Researcher: The binder covers a mostly helical surface of a HEPN domain-containing protein from Synechococcales, where hydrophobic patches lie among polar and charged side chains.

The target is: MSLESAHQRAQLWLRQARDDLKAAQVLQRAGQAAQSCFQSQQVGEKALKALLAADDRDLRSHSLTALLKAIGGEIEEPRQRQARLLDKLYAPTCYPDALGDEVPADVFGPEDSESALQAASELLDWAAKRLKTPF

The starting design, a 75-residue minibinder, is: GAMTKEEFIKLLAERFGLDEDEAKEALEEADSAQEIVKAAVRFIMSQDLDDDTPSEAFNVIAKYLEEQEEAAAAQ

Predicted complex (target, then binder):
């Protein structure tokens, strides 16, 4: 696959991530904090998949920490912290039975979605800037 | 105008391969845009959708709410 095709796929991942971020903001405003957290995790996941796609790689994982490890190189500490935060949100927001007898609305509130949105937004911005750097 | 509740139900069912009658039943008692969003989220979560499909469904639900809010603000 050509480098031009790899870059095009990376841009498609970023576009999907931006759409997810917009949806996360709307869902938070609508009081759907758990789904906002889920969308925020999706933003981070797709942002990191964009970086892998730019290098003609494809890792089927929902783990941001695993995706960062695959990207490799020097990754500044804020990215690692953001990945760990968002990783905690995938299973309990995506699989209702992962919370035992609790429902997502009883576990996730506005503070959770605010933190998730901030982490997702910063991670997406970082990934987008990294893709624009010529090499 | 903004998309009606019935049009939204049909969109969700067609886009994600869901049963339209089941979706109508799930959203039957929801009247306001906020109630419709809450019911739609619950309905999507009750479906056994693969991997990232819930993310796309939540994007569609979020767009519905934005359009309803814009239409209300234009009044």
């Amino acid at each position: 696959m050509s480098l031009e095709s790899a870059h095009q796929r990376a841009q498609l991942w970023l576009r999907q991530a931006r759409d997810d971020l917009k949806a996360a903001q709307v869902l938070q405003r609508a009081g759907q904090a758990a789904q906002s957290c889920f969308q925020s995790q999706q933003v981070g996941e797709k942002a990191l998949k964009a970086l892998l796609a730019a290098d003609d790689r494809d890792l089927r994982s929902h783990s941001l920490t695993a995706l960062l490890k695959a990207i490799g190189g020097e990754i500044e500490e804020p990215r690692q912290r953001q990945a760990r935060l968002l990783d905690k949100l995938y299973a309990p927001t995506c699989y209702p039975d992962a919370l035992g007898d609790e429902v997502p609305a009883d576990v996730f509130g506005p503070e959770d979605s605010e933190s998730a949105l901030q982490a997702a937004s910063e991670l997406l911005d970082w990934a987008a800037k990294r893709l624009k750097t010529p090499f | 105008g903004a998309m009606t509740k019935e049009e939204f139900i049909k969109l969700l069912a067609e886009r994600f391969g869901l049963d339209e009658d089941e979706a109508k039943e799930a959203l039957e008692e929801a009247d306001s845009a906020q109630e419709i969003v809450k019911a739609a989220v619950r309905f999507i979560m009750s479906q056994d959708l693969d991997d990232d499909t819930p993310s796309e469904a939540f994007n569609v639900i979020a767009k519905y709410l934005e359009e309803q809010e814009e239409a209300a603000a234009a009044q």

How do they meet?

Modeller: The binder's fourth helix runs from the target's H62, past F38 and Q39, to V26 and R29, with the third helix alongside. All structures and binding changes here are computed, not measured, and reflect how a model judges each variant's interface. Each step makes one substitution in the reference, the best binder so far.

Researcher: Is F58R harmful or helpful?

Modeller: Very harmful, the prediction says. The binder's F58, in the fourth helix, lies against the target's L27, Q35, F38 and Q39. Arginine hydrogen-bonds to Q35 and the T93 backbone but loses L27. Those bonds probably cannot repay the cost of putting a charge in this sheltered spot.

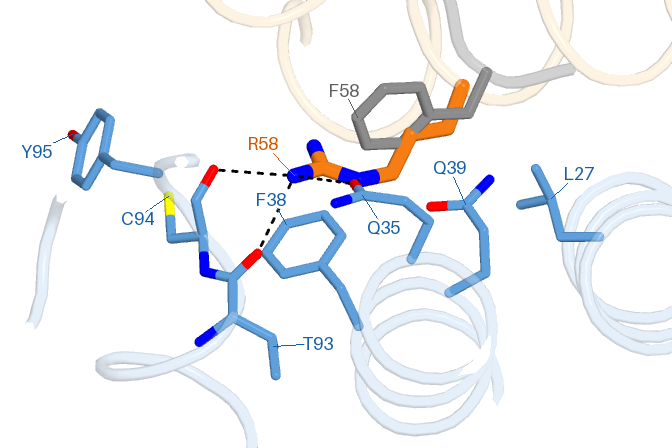
F58R near the target's L27, Q35, F38, Q39 and T93, with the old side chain gray, the new one orange and target residues blue. The close-ups each come from a single predicted structure, whose polar contacts are dashed; the discussion ignores those that don't recur across predictions.

Researcher: Does E66K help or hurt?

Modeller: It hurts predicted binding. Farther along that helix, glutamate rests on the target's V26, which lysine only grazes, and the binder's P54 loses contact with the target's F38. The target's K22 and R29 are nearby, so a positive charge may be unwelcome.

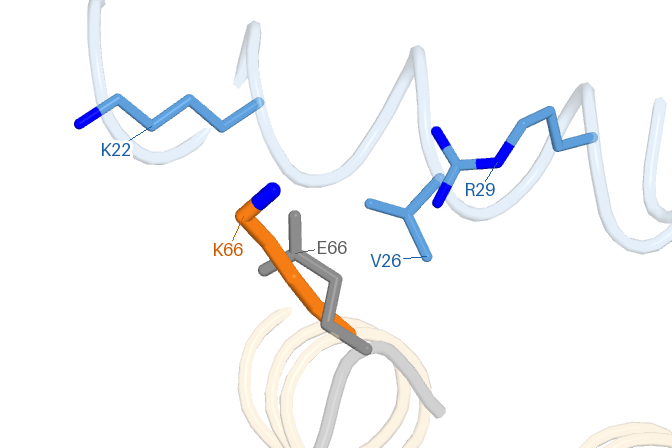
E66K beside the target's K22, V26 and R29.

Researcher: Does P54K weaken or strengthen the association?

Modeller: It strengthens it in the model, and becomes the reference. Lysine, early in the fourth helix, keeps proline's contact with the target's F38 and adds a hydrogen bond to the C94 backbone. The binder's D51 also gains a bond to the target's Y90, and its D52 no longer sits near the like-charged target E45. Lysine's reach and ability to donate hydrogen bonds plausibly seat this end better.

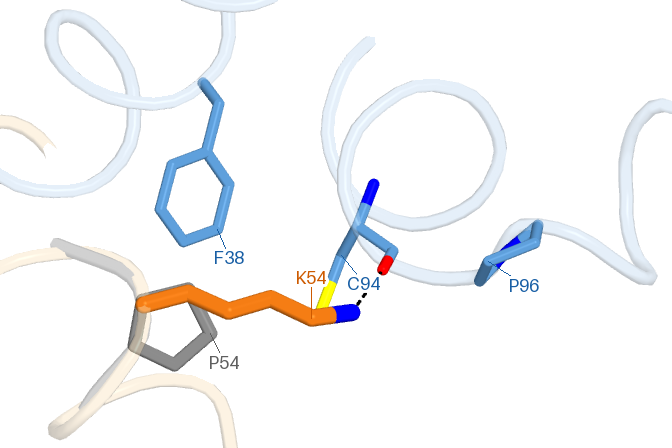
P54K with the target's F38, C94 and P96.

Researcher: Would you call E69D a gain, a loss or neutral?

Modeller: Neutral, as computed, so E69 stays. Late in the fourth helix, glutamate forms a salt bridge with the target's R29, while the shorter aspartate makes no lasting contact. That bridge seems to be worth little, as is common where water competes for the charges.

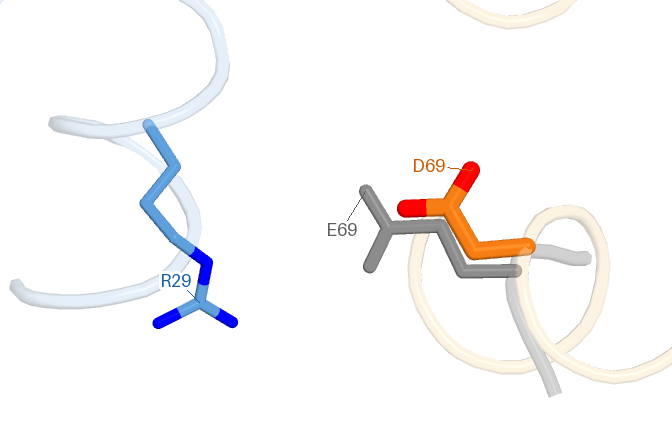
E69D and the target's R29.

Researcher: In which direction does S55Q push binding?

Modeller: Nowhere much, by prediction, and serine stays. The binder's S55 hydrogen-bonds to the target's D20 and Q39, beside F38 and Q42. Glutamine keeps D20 and reaches K46, but gives up the side-chain bond to Q39, while the binder's D51 swaps its bond to the target's H62 for one to Y95. It looks like an even trade.

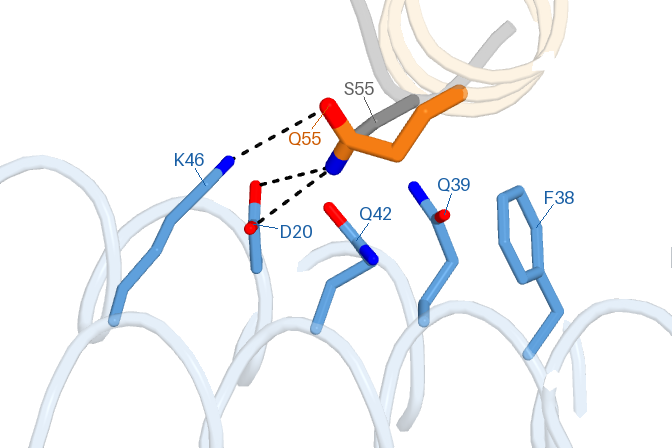
S55Q among the target's D20, F38, Q39, Q42 and K46.

Researcher: Is the V41H variant a tighter or looser binder than the reference?

Modeller: It is predicted to be much looser. Valine, in the third helix, nestles against the target's Q32 and Q35. Histidine touches L27 and Q35 instead, and the binder's K54 loses its bond to the target's C94 backbone. The larger, more polar ring may fit poorly enough to disturb the neighboring helix.

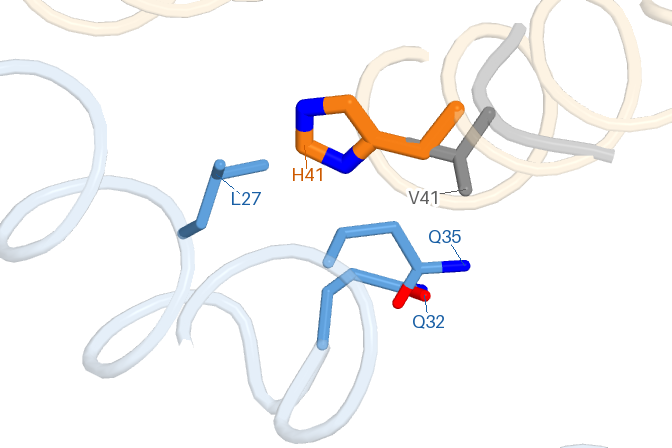
V41H with the target's L27, Q32 and Q35.

Researcher: Is F58D helpful or harmful?

Modeller: Very harmful, apparently, for the modelled binder also takes a different position on the target. Phenylalanine sits against the target's Q35, F38 and Q39, whereas aspartate ends up by V26, salt-bridged to K22. Together with arginine, this suggests the original site rejects either charge.

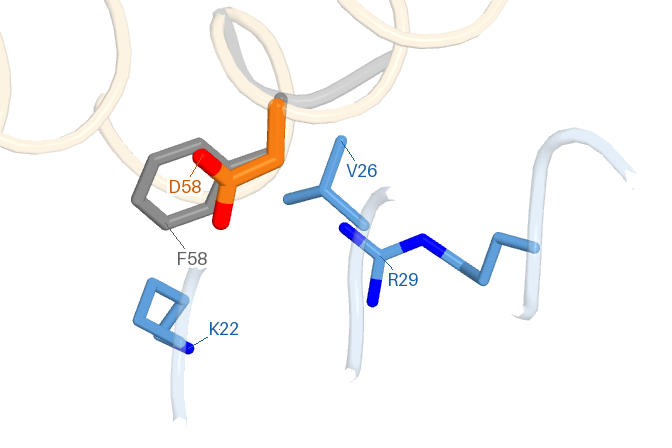
F58D, with the old binder overlaid on the new pose, near the target's K22, V26 and R29.

Researcher: Does F58M help or hurt?

Modeller: Neither, in the prediction, so F58 remains. Methionine loses the target's F38 but keeps Q35 and Q39 and reaches L27, while the binder's M45 gains contact with the target's Q35 and C94. I infer that hydrophobic bulk matters more here than an aromatic ring.

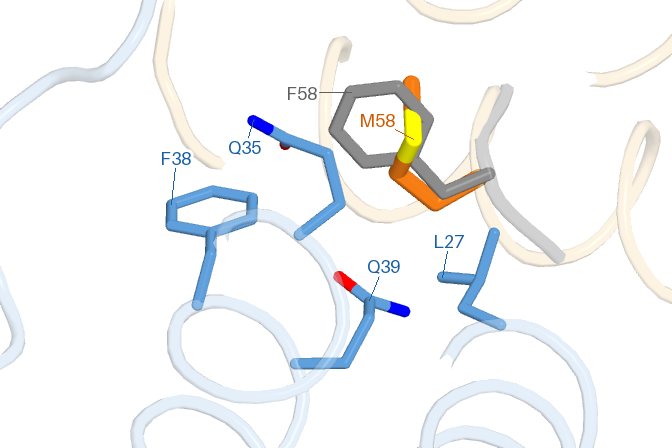
F58M among the target's L27, Q35, F38 and Q39.

Researcher: Does E66G strengthen or weaken the association?

Modeller: It is expected to weaken it. In this reference, glutamate only brushes the target's K22 and R29. Glycine just skims V26, and the binder's S55 loses its bond to the target's D20. Such light contacts explain little. Both glycine and lysine remove a negative charge near basic residues, which may be the common cause, and glycine also tends to destabilize helices.

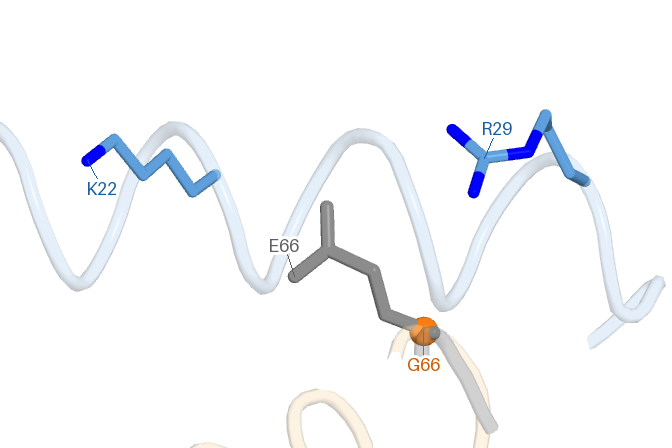
E66G near the target's K22 and R29.

Researcher: Is N59A a gain, a loss or neutral?

Modeller: A predicted loss. Midway along the fourth helix, asparagine hydrogen-bonds to the target's D20 and Q39. Alanine has only faint contact with A23 and Q39, and the binder's F58 slips off Q39 too. An amide can both donate and accept hydrogen bonds, which probably suits these polar partners as a methyl group cannot.

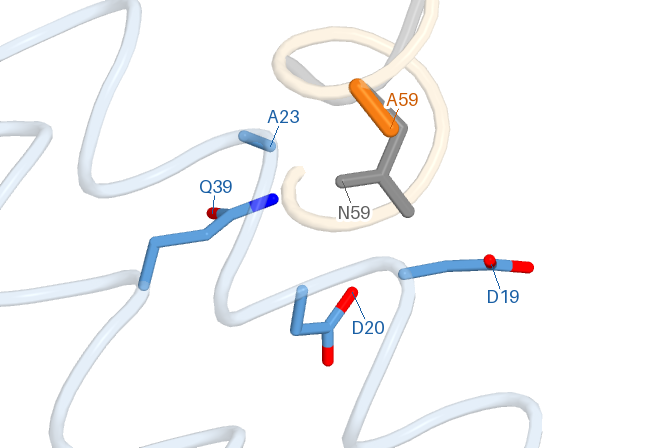
N59A with the target's D19, D20, A23 and Q39.

Researcher: Which way does S55T move binding?

Modeller: Computed binding stays put, and serine is kept. Threonine gives up serine's side-chain bonds to the target's D20 and Q39, and its contact with F38, but bonds to Q42. The backbone bond to Q39 persists. This polar patch seems to offer alternative partners.

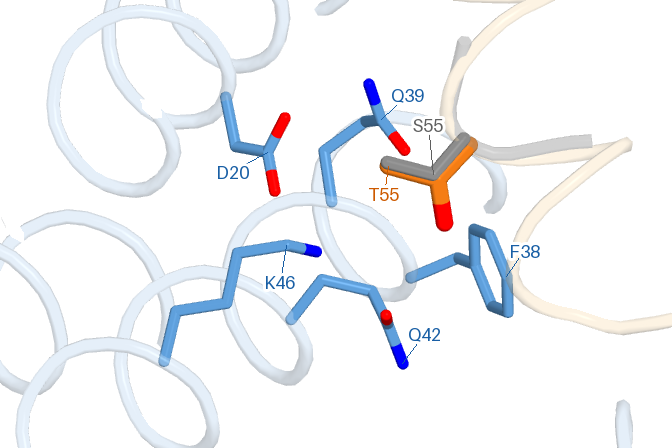
S55T among the target's D20, F38, Q39, Q42 and K46.

Researcher: Is the S55M variant tighter or looser than the reference?

Modeller: Far looser, according to the model. Methionine still touches the target's F38 and Q42 and keeps the backbone bond to Q39, but its side chain bonds to nothing. The binder shifts, and its D51 loses the target's H62 and Y90. Since glutamine is tolerated, length alone is unlikely to be the trouble. More likely, methionine covers polar groups without satisfying them.

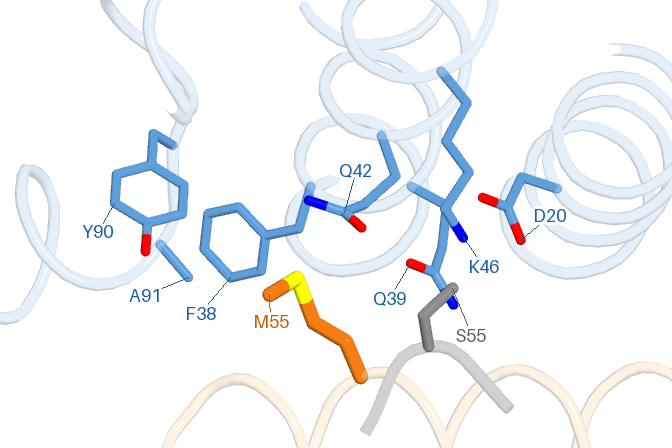
S55M with the target's D20, F38, Q39, Q42, K46 and Y90.

Researcher: Is K54R harmful or helpful?

Modeller: Apparently neither, going by the prediction, so lysine stays. Arginine preserves the contact with the target's F38 and the bond to the C94 backbone, and also leans on C94. Either long, positive side chain seems able to do this job.

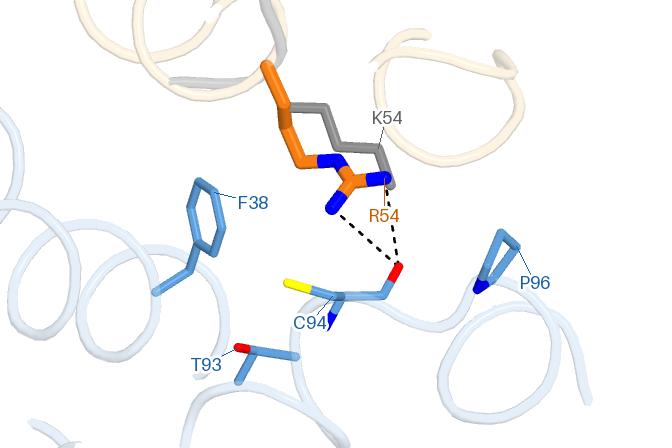
K54R beside the target's F38, T93, C94 and P96.

Researcher: Does L65D help or hurt?

Modeller: It hurts the modelled binding. Leucine, in the fourth helix, lies on the target's V26. Aspartate keeps that contact and forms a salt bridge with R29, but the binder moves: its V41 leaves the target's Q32 and Q35 for A30, and its D51 loses the bond to the target's H62. The bridge presumably fails to make up for lost hydrophobic cover and the displacement.

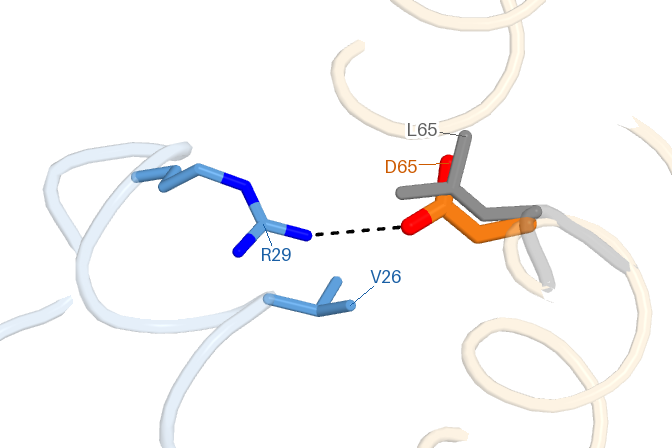
L65D, with the old binder overlaid on the new pose, beside the target's V26 and R29.

Researcher: Does L65Y weaken or strengthen the association?

Modeller: It strengthens it, as predicted here, and this variant becomes the reference. Tyrosine extends leucine's contact from the target's V26 across R29 and A30. The binder's Q34, V37 and A62 gain contacts with the target's A30, Q32 and L27 respectively, although its S55 loses the bond to D20 and its K54 leaves F38. The broad ring likely covers this patch more fully.

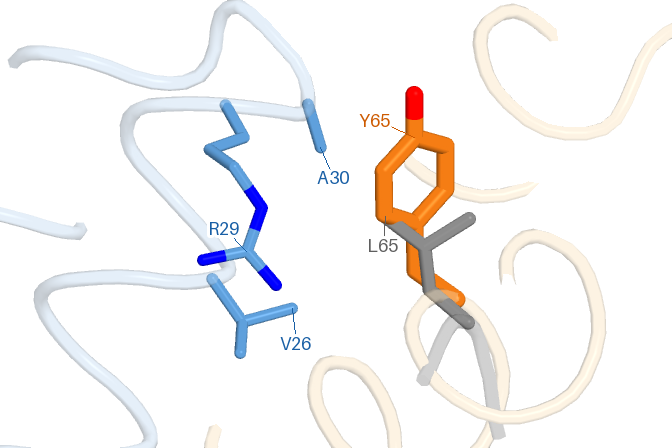
L65Y with the target's V26, R29 and A30.

Researcher: How would you label S55N: gain, loss or neutral?

Modeller: A computed gain, carried forward as the reference. Serine now bonds only to the target's Q39. Asparagine keeps that, restores D20 and adds K46, still touching F38 and Q42. Its amide seems the right length to engage these partners together, which glutamine and threonine do not manage, though their steps precede Y65.

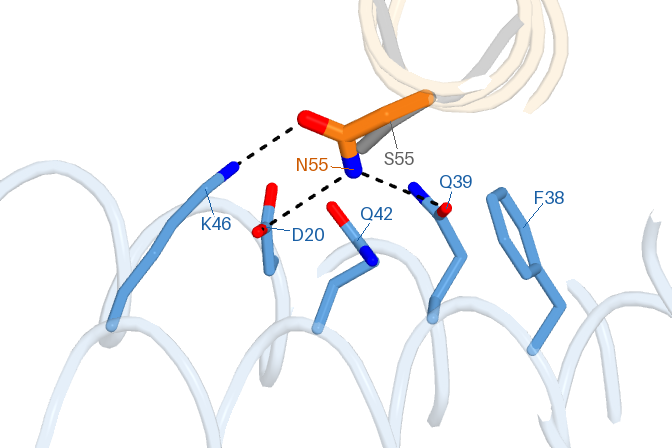
S55N among the target's D20, F38, Q39, Q42 and K46.

Researcher: In which direction does K38N push binding?

Modeller: Neither up nor down in the model, so K38 stays. This third-helix lysine hardly meets the target's Q32, while asparagine hydrogen-bonds to it. A bond at the rim probably just replaces one to water.

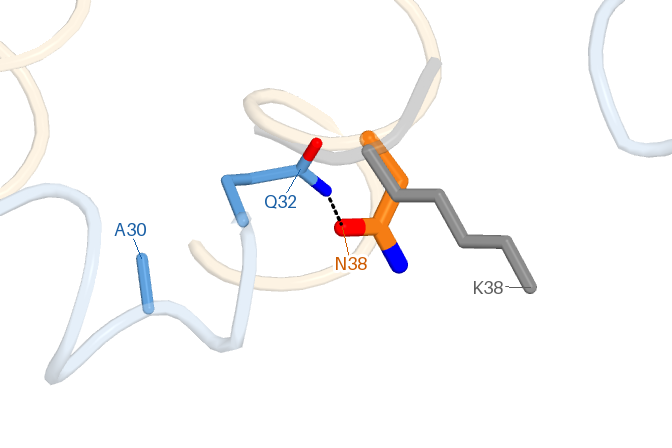
K38N near the target's A30 and Q32.

Researcher: Which design is best overall?

Modeller: The one with P54K, L65Y and S55N. It is predicted to bind far better than the start, with a confidently modelled interface.

Its sequence is: GAMTKEEFIKLLAERFGLDEDEAKEALEEADSAQEIVKAAVRFIMSQDLDDDTKNEAFNVIAKYYEEQEEAAAAQ

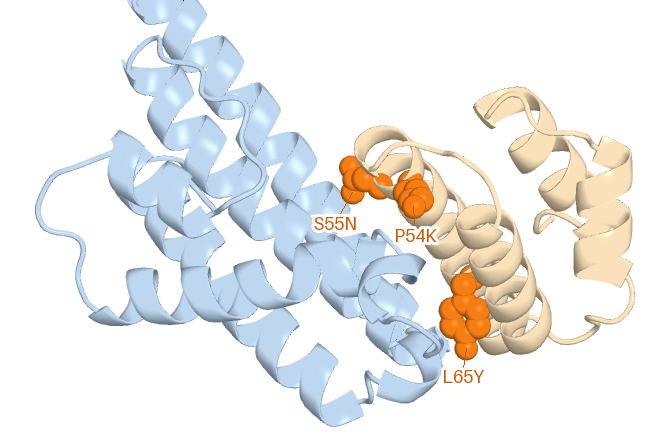
The whole final complex, with the target pale blue, the binder pale orange and side chains that differ from the start as orange spheres.

Researcher: What does this target want from a binder?

Modeller: The predictions favor a large hydrophobic residue, phenylalanine or methionine, at binder position 58, by the target's Q35 and Q39, and a compact valine at 41. They favor asparagines at 55 and 59 for the polar patch around the target's D20 and Q39, lysine or arginine at 54 to reach its C94 backbone, tyrosine at 65 over its V26, R29 and A30, and glutamate at 66, which in the final design pairs with its K22.

They disfavor either charge at binder position 58, histidine at 41, methionine at 55, alanine at 59, aspartate at 65, and lysine or glycine at 66. Peripheral bonds from 38 and 69 appear to matter little, and a new hydrogen bond or salt bridge is not expected to pay if it costs the hydrophobic fit.